# Reading the interface of a cupin minibinder

The starting design is a helical minibinder of 87 residues, set against a cupin from Chloroflexota.

Target sequence: MEAYNFLQNVFSSEQELPSDSILSRTLMQNDDMRVILFQFAPGQELSEHTASKPAILHFLSGTARVTLGEDAKSANPNTFIYMQPHLPHSILAETQVAMLLIMLEKGK

Starting design: SEKLEAERFVEDFFIAFAIATGAFERYMRKGEEEKARKALEEFKEETRAFFSEVESSPLAKEAYEEYKRENPQNAKAFEKFMKKYLQ

The two are predicted to dock like this:
């Protein structure tokens, strides 16, 4: 096992997505966490759901409308969101969006 | 570990569910019936494959039951969606 993961570029902003698509790709995972890249075509949505693990959303490009519990917020590049377990959330891409989902496991 | 892999298998399915529901509901709102049908058919296949694994793997079955206890809202939404659209 290596002491680190190093990803020079997690996505290309010049990559064209198929219309009406959401692509996801696990960038790394270990016993402590998973990092998943999501790429949304404009108008695509992850419908409201919860997670039993703490999670982080970090927006890399584009703009989205995000619901967090009962609140609605705009997300832009560099928006960072920490979510406690069980917080209902949804994401609606207004443009093409690249976003990281980081799911945290419980410690030992 | 095999347990963690099973848990992630179930998590991945429910990520797919959130994607599929978002697409299906949006197409229905826009009156795009053919796209909605295609999204639903793709998710039906994913659902069939998911339950095939749950039925054949004790670790996957345990992970699914634990997921439902930990994520009751997701489980309820999925059961409602299955009854309405996947029957």
């Amino acid at each position: 096992m290596e002491a680190y993961n190093f990803l020079q570029n997690v996505f290309s902003s010049e990559q064209e997505l198929p219309s009406d698509s959401i692509l996801s790709r696990t960038l790394m995972q270990n016993d402590d966490m998973r990092v998943i890249l999501f790429q949304f075509a404009p108008g695509q949505e992850l419908s409201e759901h919860t997670a039993s693990k703490p999670a982080i959303l970090h927006f890399l490009s584009g703009t989205a409308r995000v619901t967090l519990g009962e609140d609605a917020k705009s997300a832009n590049p560099n928006t960072f969101i920490y979510m406690q377990p069980h917080l209902p959330h949804s994401i609606l891409a207004e443009t093409q969006v690249a976003m990281l989902l980081i799911m945290l496991e419980k410690g030992k | 570990s095999e347990k963690l892999e099973a848990e992630r298998f179930v998590e991945d399915f429910f990520i797919a569910f959130a994607i599929a529901t978002g697409a299906f509901e949006r197409y229905m709102r826009k009156g795009e019936e053919e796209k909605a049908r295609k999204a639903l058919e793709e998710f039906k296949e994913e659902t069939r494959a998911f339950f095939s694994e749950v039925e054949s793997s004790p670790l996957a079955k345990e992970a699914y039951e634990e997921y439902k206890r930990e994520n009751p809202q997701n489980a309820k939404a999925f059961e409602k969606f299955m009854k309405k659209y996947l029957q």

Helix 1 makes most of the contacts. Its charged R8, E11 and D12 meet the target's R34, K53 and E105, while I15, A18 and I19 rest against F38, H49, I22 and L46. Farther along the binder, E70, N71 and N74 engage the target loop carrying T50 and S52.

All structures and outcomes here are model predictions, untested by experiment. Each design makes one swap in the template, meaning the best design so far.

## Y27->H

Claim: the Y27->H design and the template are predicted to bind about equally. True or false?

Result: True. On helix 1, histidine lies against the target's D20 just as tyrosine does, so the smaller ring seems sufficient. Y27 stays.

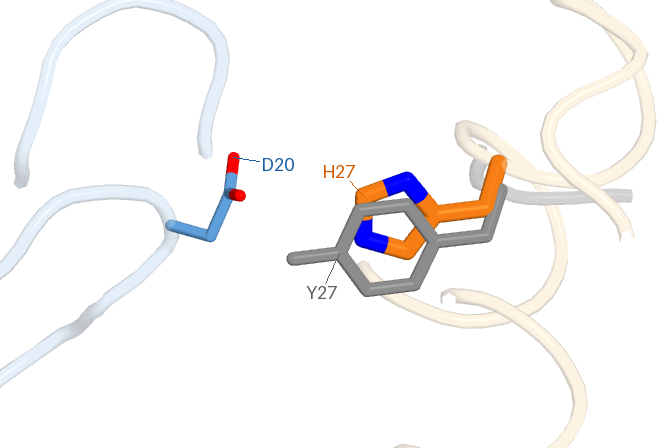
Y27->H beside the target's D20, with the old side chain gray, the new one orange and target residues blue. Dashes in these pictures mark polar contacts in a single prediction; some don't hold up in repeat predictions, and the text doesn't count them.

## R8->E

Is predicted binding better after R8->E, or not?

Result: No, it's worse. Arginine packs against the target's R34, hydrogen-bonds to the N30 backbone and forms a salt bridge with E105. Glutamate trades these for contact with Q29, and the binder's E11 and E70 also lose contacts. Relieving the like-charge pairing with R34 apparently cannot compensate. R8 stays.

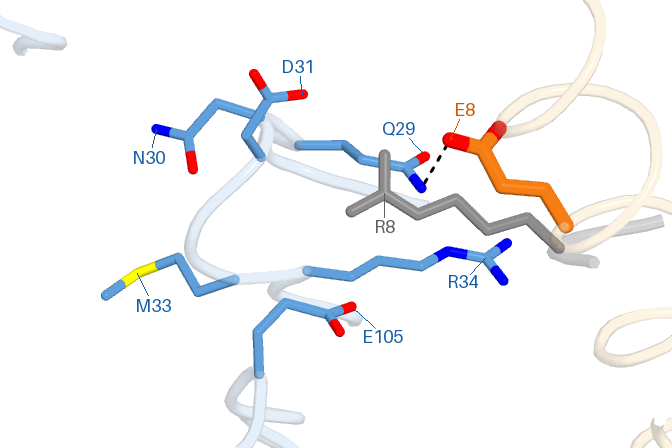
R8->E near the target's Q29, N30, R34 and E105.

## R8->K

Would ordering R8->K give me a better predicted binder than I have now?

Result: No, a worse one. Lysine keeps the positive charge and touches the target's T26, Q29 and R34, but misses both the N30 backbone and E105. Arginine's longer reach and branched hydrogen-bonding tip probably matter, so it stays.

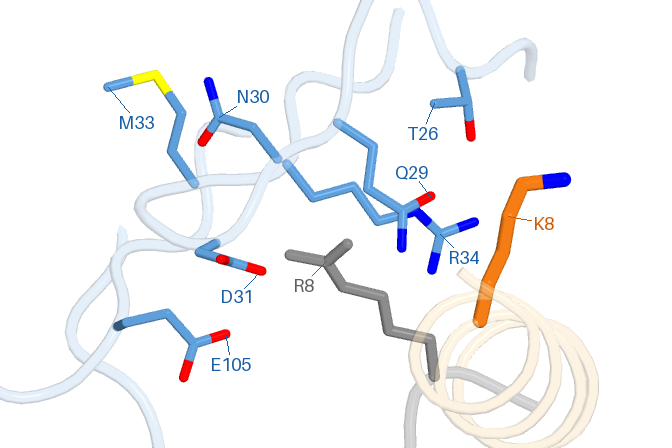
R8->K among the target's T26, Q29, N30, R34 and E105.

## A23->K

Would A23->K tighten or loosen the modelled grip on the target?

Result: Tighten it. Alanine on helix 1 only grazes the target's E45, whereas lysine reaches the backbone of D20 and hydrogen-bonds to it. The binder's Y27 gains a hydrogen bond to D20 too. A long donor seems to suit this acidic loop, and K23 joins the template.

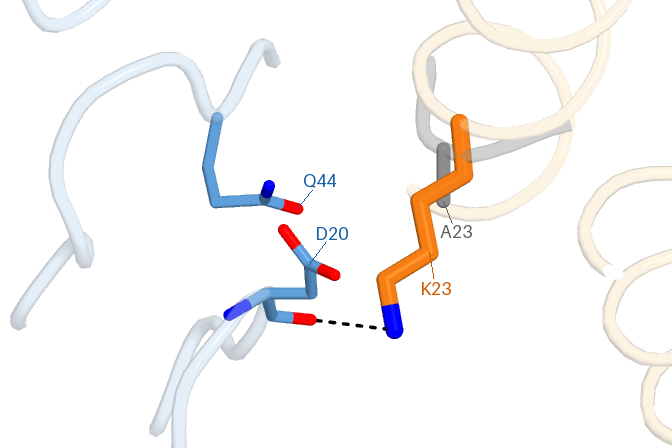
A23->K near the target's D20 and Q44.

## K23->R

I'm deciding whether to order K23->R. Is it expected to bind better or worse than the template?

Result: Neither, it's about the same. Arginine makes the same hydrogen bond to the target's D20 backbone, suggesting that either long, basic side chain serves. Contacts added elsewhere, including a salt bridge from the binder's R29 to E45, bring no clear benefit. K23 stays.

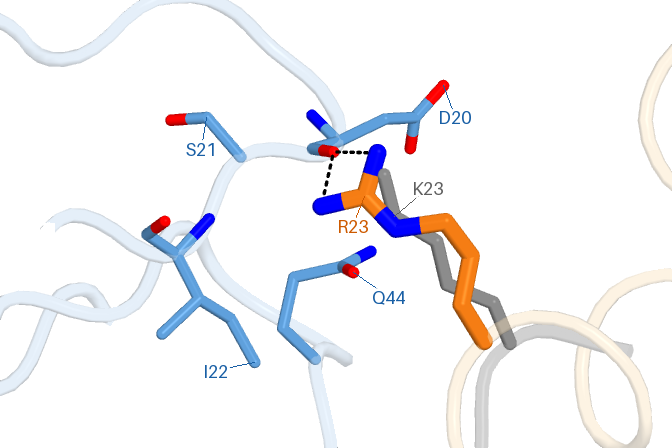
K23->R beside the target's D20, S21, I22 and Q44.

## R8->K with K23 in place

What happens to predicted binding if we go with R8->K in the current template?

Result: It gets weaker. Lysine hydrogen-bonds to the target's Q29 and packs against R34, but again lacks arginine's links to N30 and E105. Positive charge alone appears insufficient, and R8 remains.

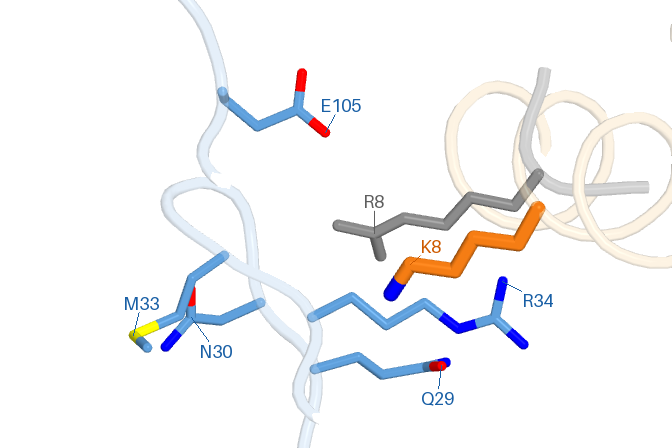
R8->K near the target's Q29, N30, R34 and E105.

## R8->Y

Claim: the R8->Y design and the template bind about equally in the model. True or false?

Result: False; it binds worse. Tyrosine preserves the packing against the target's R34 and the hydrogen bond to the N30 backbone, but forms no salt bridge with E105. Every replacement tried loses that bridge, along with the packing of the binder's E11 against K53, so either loss could be responsible. R8 stays.

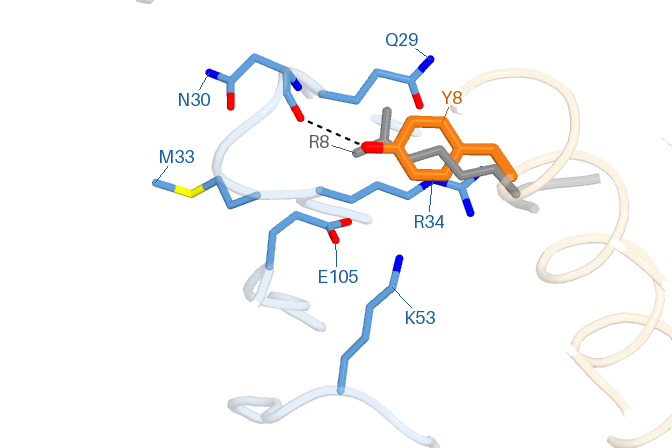
R8->Y among the target's Q29, N30, R34, K53 and E105.

## I19->A

Is computed binding better after I19->A, or not?

Result: Better, yes. Isoleucine packs against the target's I22 and L46, which alanine hardly reaches, but the binder's neighbouring A18 now settles against L46. Removing bulk may let helix 1 sit more comfortably on this strand. A19 is carried forward.

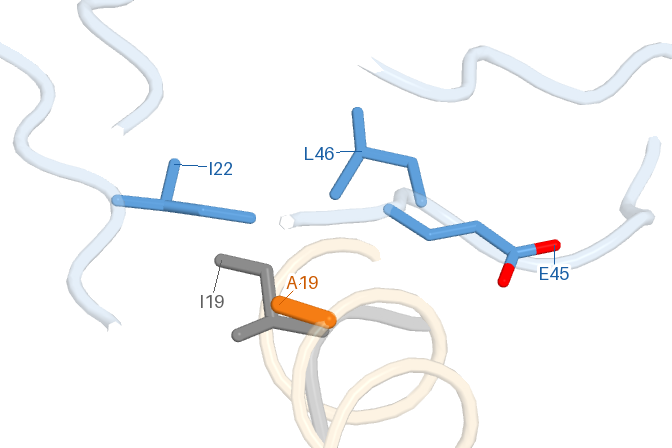
I19->A facing the target's I22, E45 and L46.

## A18->D

Would ordering A18->D give me a better binder, going by the prediction?

Result: No, a far worse one. Aspartate keeps alanine's packing against the target's L46 and H49 and its backbone hydrogen bonds to S47, even adding a bond to H49. The contacts alone don't explain the drop. A likely cause is the cost of stripping water from a charged group in a snug site. A18 stays.

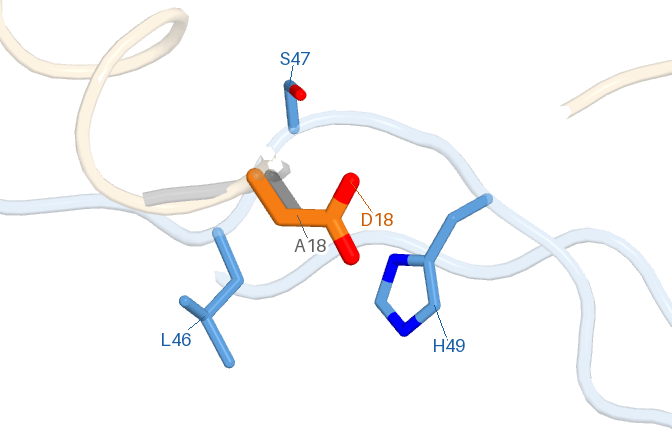
A18->D against the target's L46, S47 and H49.

## G22->A

Is G22->A expected to tighten or loosen the grip?

Result: Tighten it. Glycine scarcely meets the target's E45 and S47, while alanine packs against both. Its methyl group plausibly fills a gap, and alanine generally steadies a helix. Elsewhere, the binder's L4 gains contact with D31 and E105 and its E7 pairs with K53, though K35 loses its salt bridge to D20. A22 enters the template.

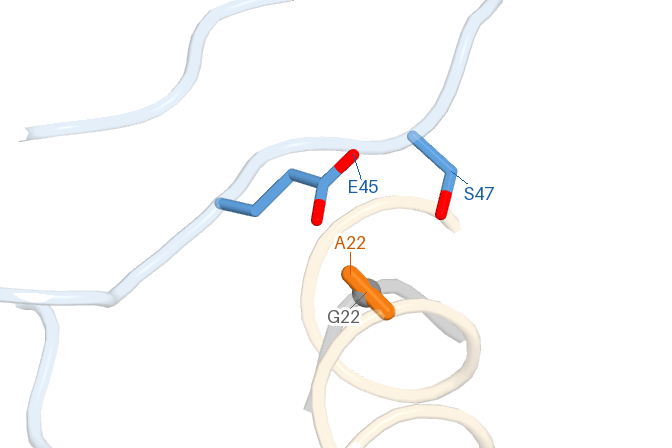
G22->A beside the target's E45 and S47.

## Y67->H

I'm considering ordering Y67->H. Is it predicted to bind better or worse than the template?

Result: Better. On helix 3, tyrosine only brushes the target's T50, and histidine only brushes S52. The benefit may be indirect: the binder's N71 exchanges its hydrogen bond to the S52 backbone for bonds to the T50 and S52 side chains, and packs against T50. H67 is kept.

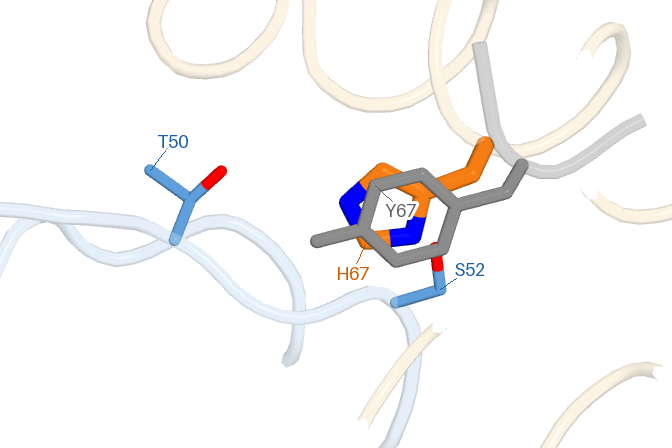
Y67->H near the target's T50 and S52.

## A39->V

What happens to modelled binding with A39->V?

Result: Nothing really; it's roughly unchanged. Neither residue at this helix 2 position makes lasting contact with the target, so the extra bulk presumably has little to act on. A39 stays.

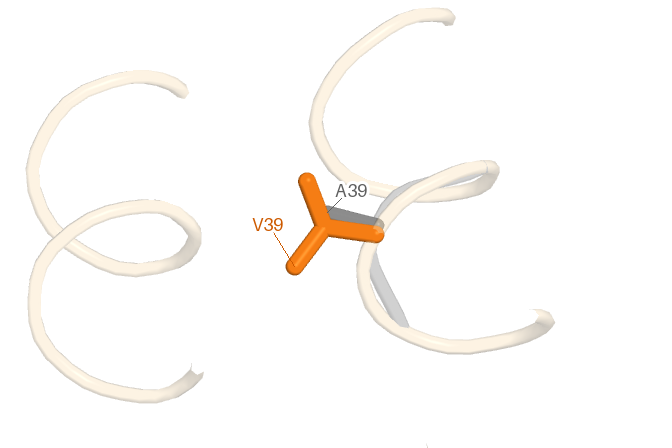
A39->V, with no target residue close enough to be drawn.

## E70->Y

Claim: the E70->Y design and the template are expected to bind about equally. True or false?

Result: True. Tyrosine on helix 3 gives up glutamate's hydrogen bond to the target's S52, but the bond from its own backbone to H86 survives. The binder's E11 picks up S52 while losing its salt bridge to R34. E70 stays.

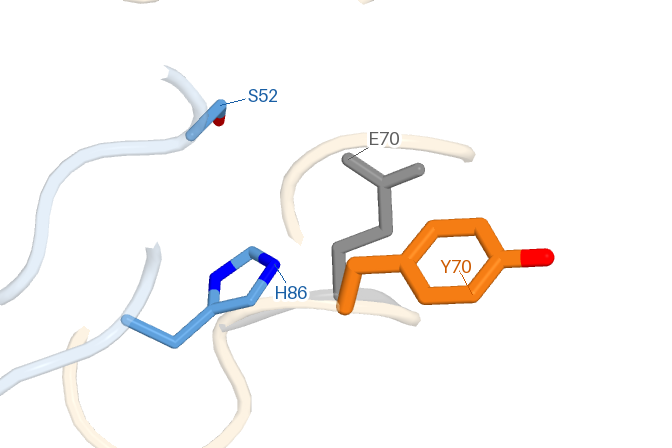
E70->Y near the target's S52 and H86.

## N71->I

Is predicted binding better after N71->I, or not?

Result: No, it's worse. From a binder loop, asparagine hydrogen-bonds to the target's T50, S52 and H86. Isoleucine packs against T50, A51 and S52, but its side chain cannot hydrogen-bond. The binder's E70, Q73 and N74 lose bonds as well, suggesting that N71 organizes this polar patch. It stays.

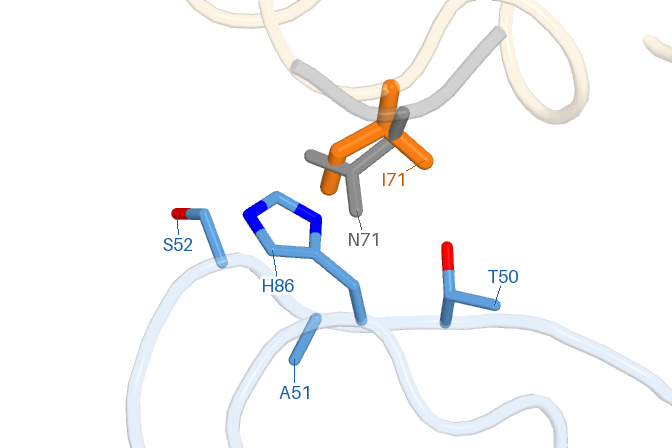
N71->I among the target's T50, A51, S52 and H86.

## E70->M

Would ordering E70->M give me a better predicted binder?

Result: No, an equivalent one. Methionine drops the hydrogen bond to the target's S52 and keeps the backbone link to H86. The binder's E11 again turns toward S52, leaving its salt bridges with R34 and K53. The template keeps E70.

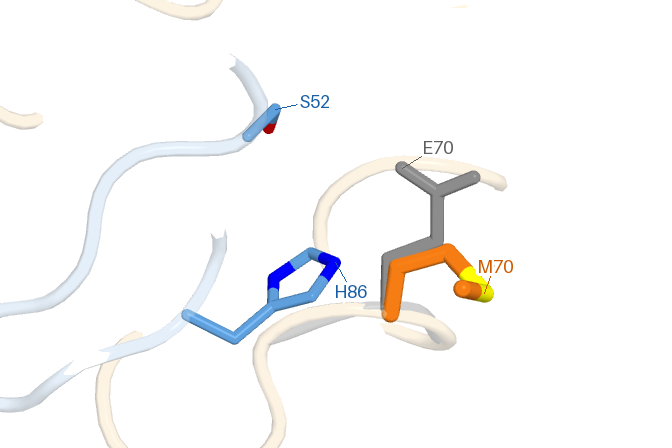
E70->M near the target's S52 and H86.

## E70->I

Would E70->I tighten or loosen the computed grip?

Result: Neither, likely. Isoleucine loses the bond to the target's S52, retains the backbone link to H86 and adds packing against that histidine. The binder's E11 once more takes up S52. The trade seems even, and E70 stays.

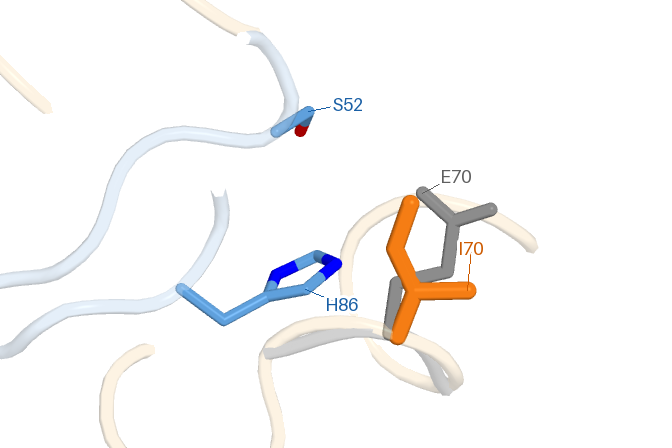
E70->I beside the target's S52 and H86.

## E70->D

I'm deciding whether to order E70->D. Does the model have it binding better or worse than the template?

Result: Neither, it's about the same. The shorter acid loses the bond to the target's S52, this time without E11 of the binder stepping in, so that bond looks dispensable. All the variants here share the backbone link to H86, which needs no particular side chain. E70 remains.

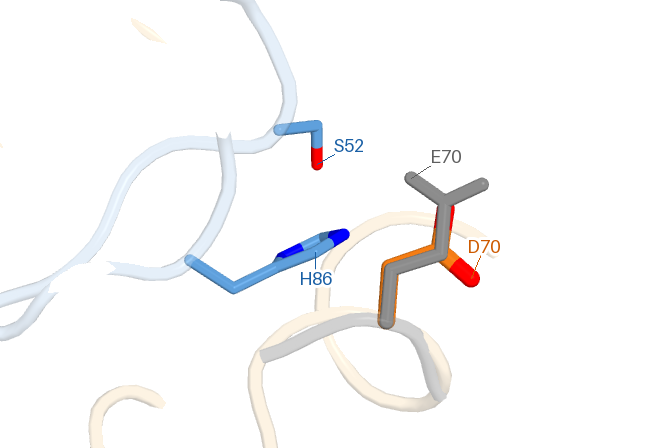
E70->D near the target's S52 and H86.

## D12->N

What happens to predicted binding if we go with D12->N?

Result: Very little. On helix 1, the salt bridge with the target's R34 becomes a neutral hydrogen bond. A polar partner seems enough, perhaps because the binder's E11 still supplies a negative charge. D12 stays.

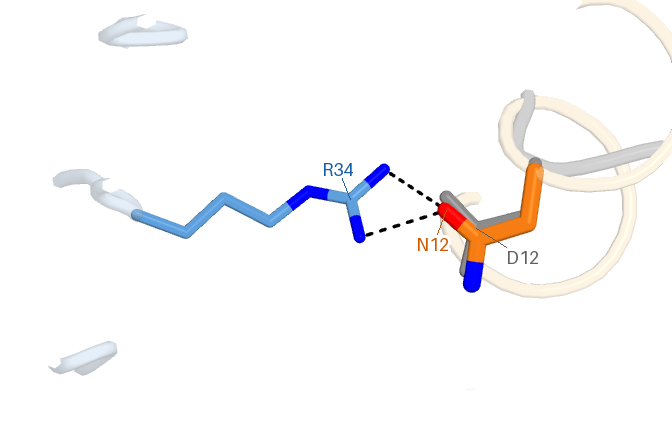
D12->N facing the target's R34.

## L4->N

Claim: the L4->N design and the template are predicted to bind about equally. True or false?

Result: True. Near the start of helix 1, leucine packs against the target's D31 and E105, which asparagine only skims. The binder's S1 backbone gains a hydrogen bond to D31, while E11 loses its salt bridges. Leucine's packing appears optional, but L4 stays.

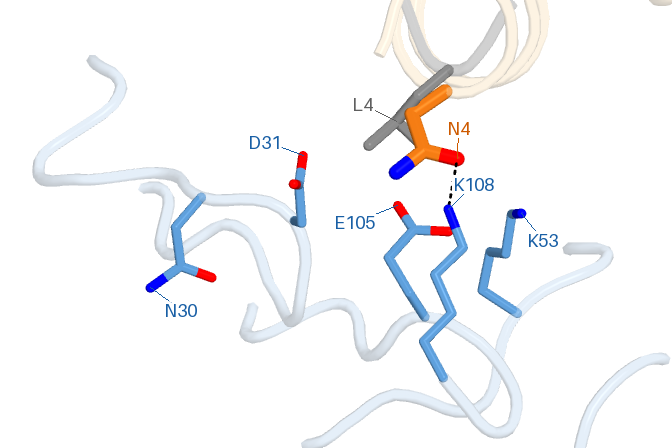
L4->N near the target's N30, D31, K53, E105 and K108.

## What this target wants

The best design combines A23->K, I19->A, G22->A and Y67->H. It is predicted to bind far better than the starting design, with a confidently modelled interface.

Final design: SEKLEAERFVEDFFIAFAAATAKFERYMRKGEEEKARKALEEFKEETRAFFSEVESSPLAKEAYEEHKRENPQNAKAFEKFMKKYLQ

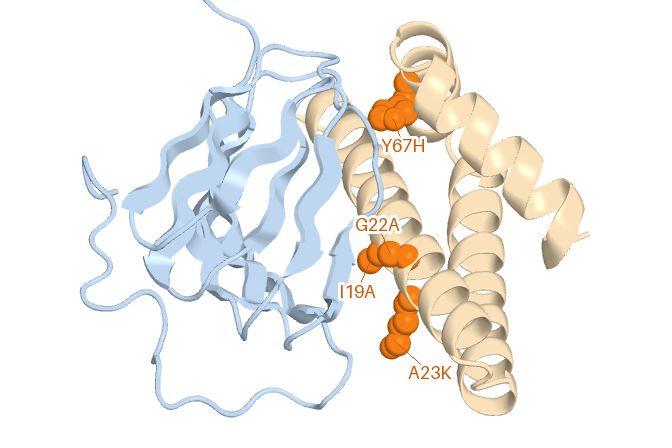
The final complex, with the target pale blue, the binder pale orange and side chains that differ from the start as orange spheres.

The predictions favor arginine at binder position 8, reaching the target's N30 backbone, R34 and E105. Along the target's E45 to H49 stretch, they favor alanine at binder positions 18, 19 and 22. Position 23 suits lysine or arginine, hydrogen-bonding to the target's D20 backbone. At the target's T50 and S52 loop, they favor asparagine at position 71, with histidine rather than tyrosine nearby at 67.

The binder's I15 packs against the target's F38 and L46, and its T21 and N74 hydrogen-bond to S47 and T50, though none is varied here. Binder positions 4, 12, 27, 39 and 70 tolerate the swaps tried. The predictions argue against replacing R8, even with lysine, against trading N71's hydrogen bonds for hydrophobic packing, and most strongly against aspartate at position 18.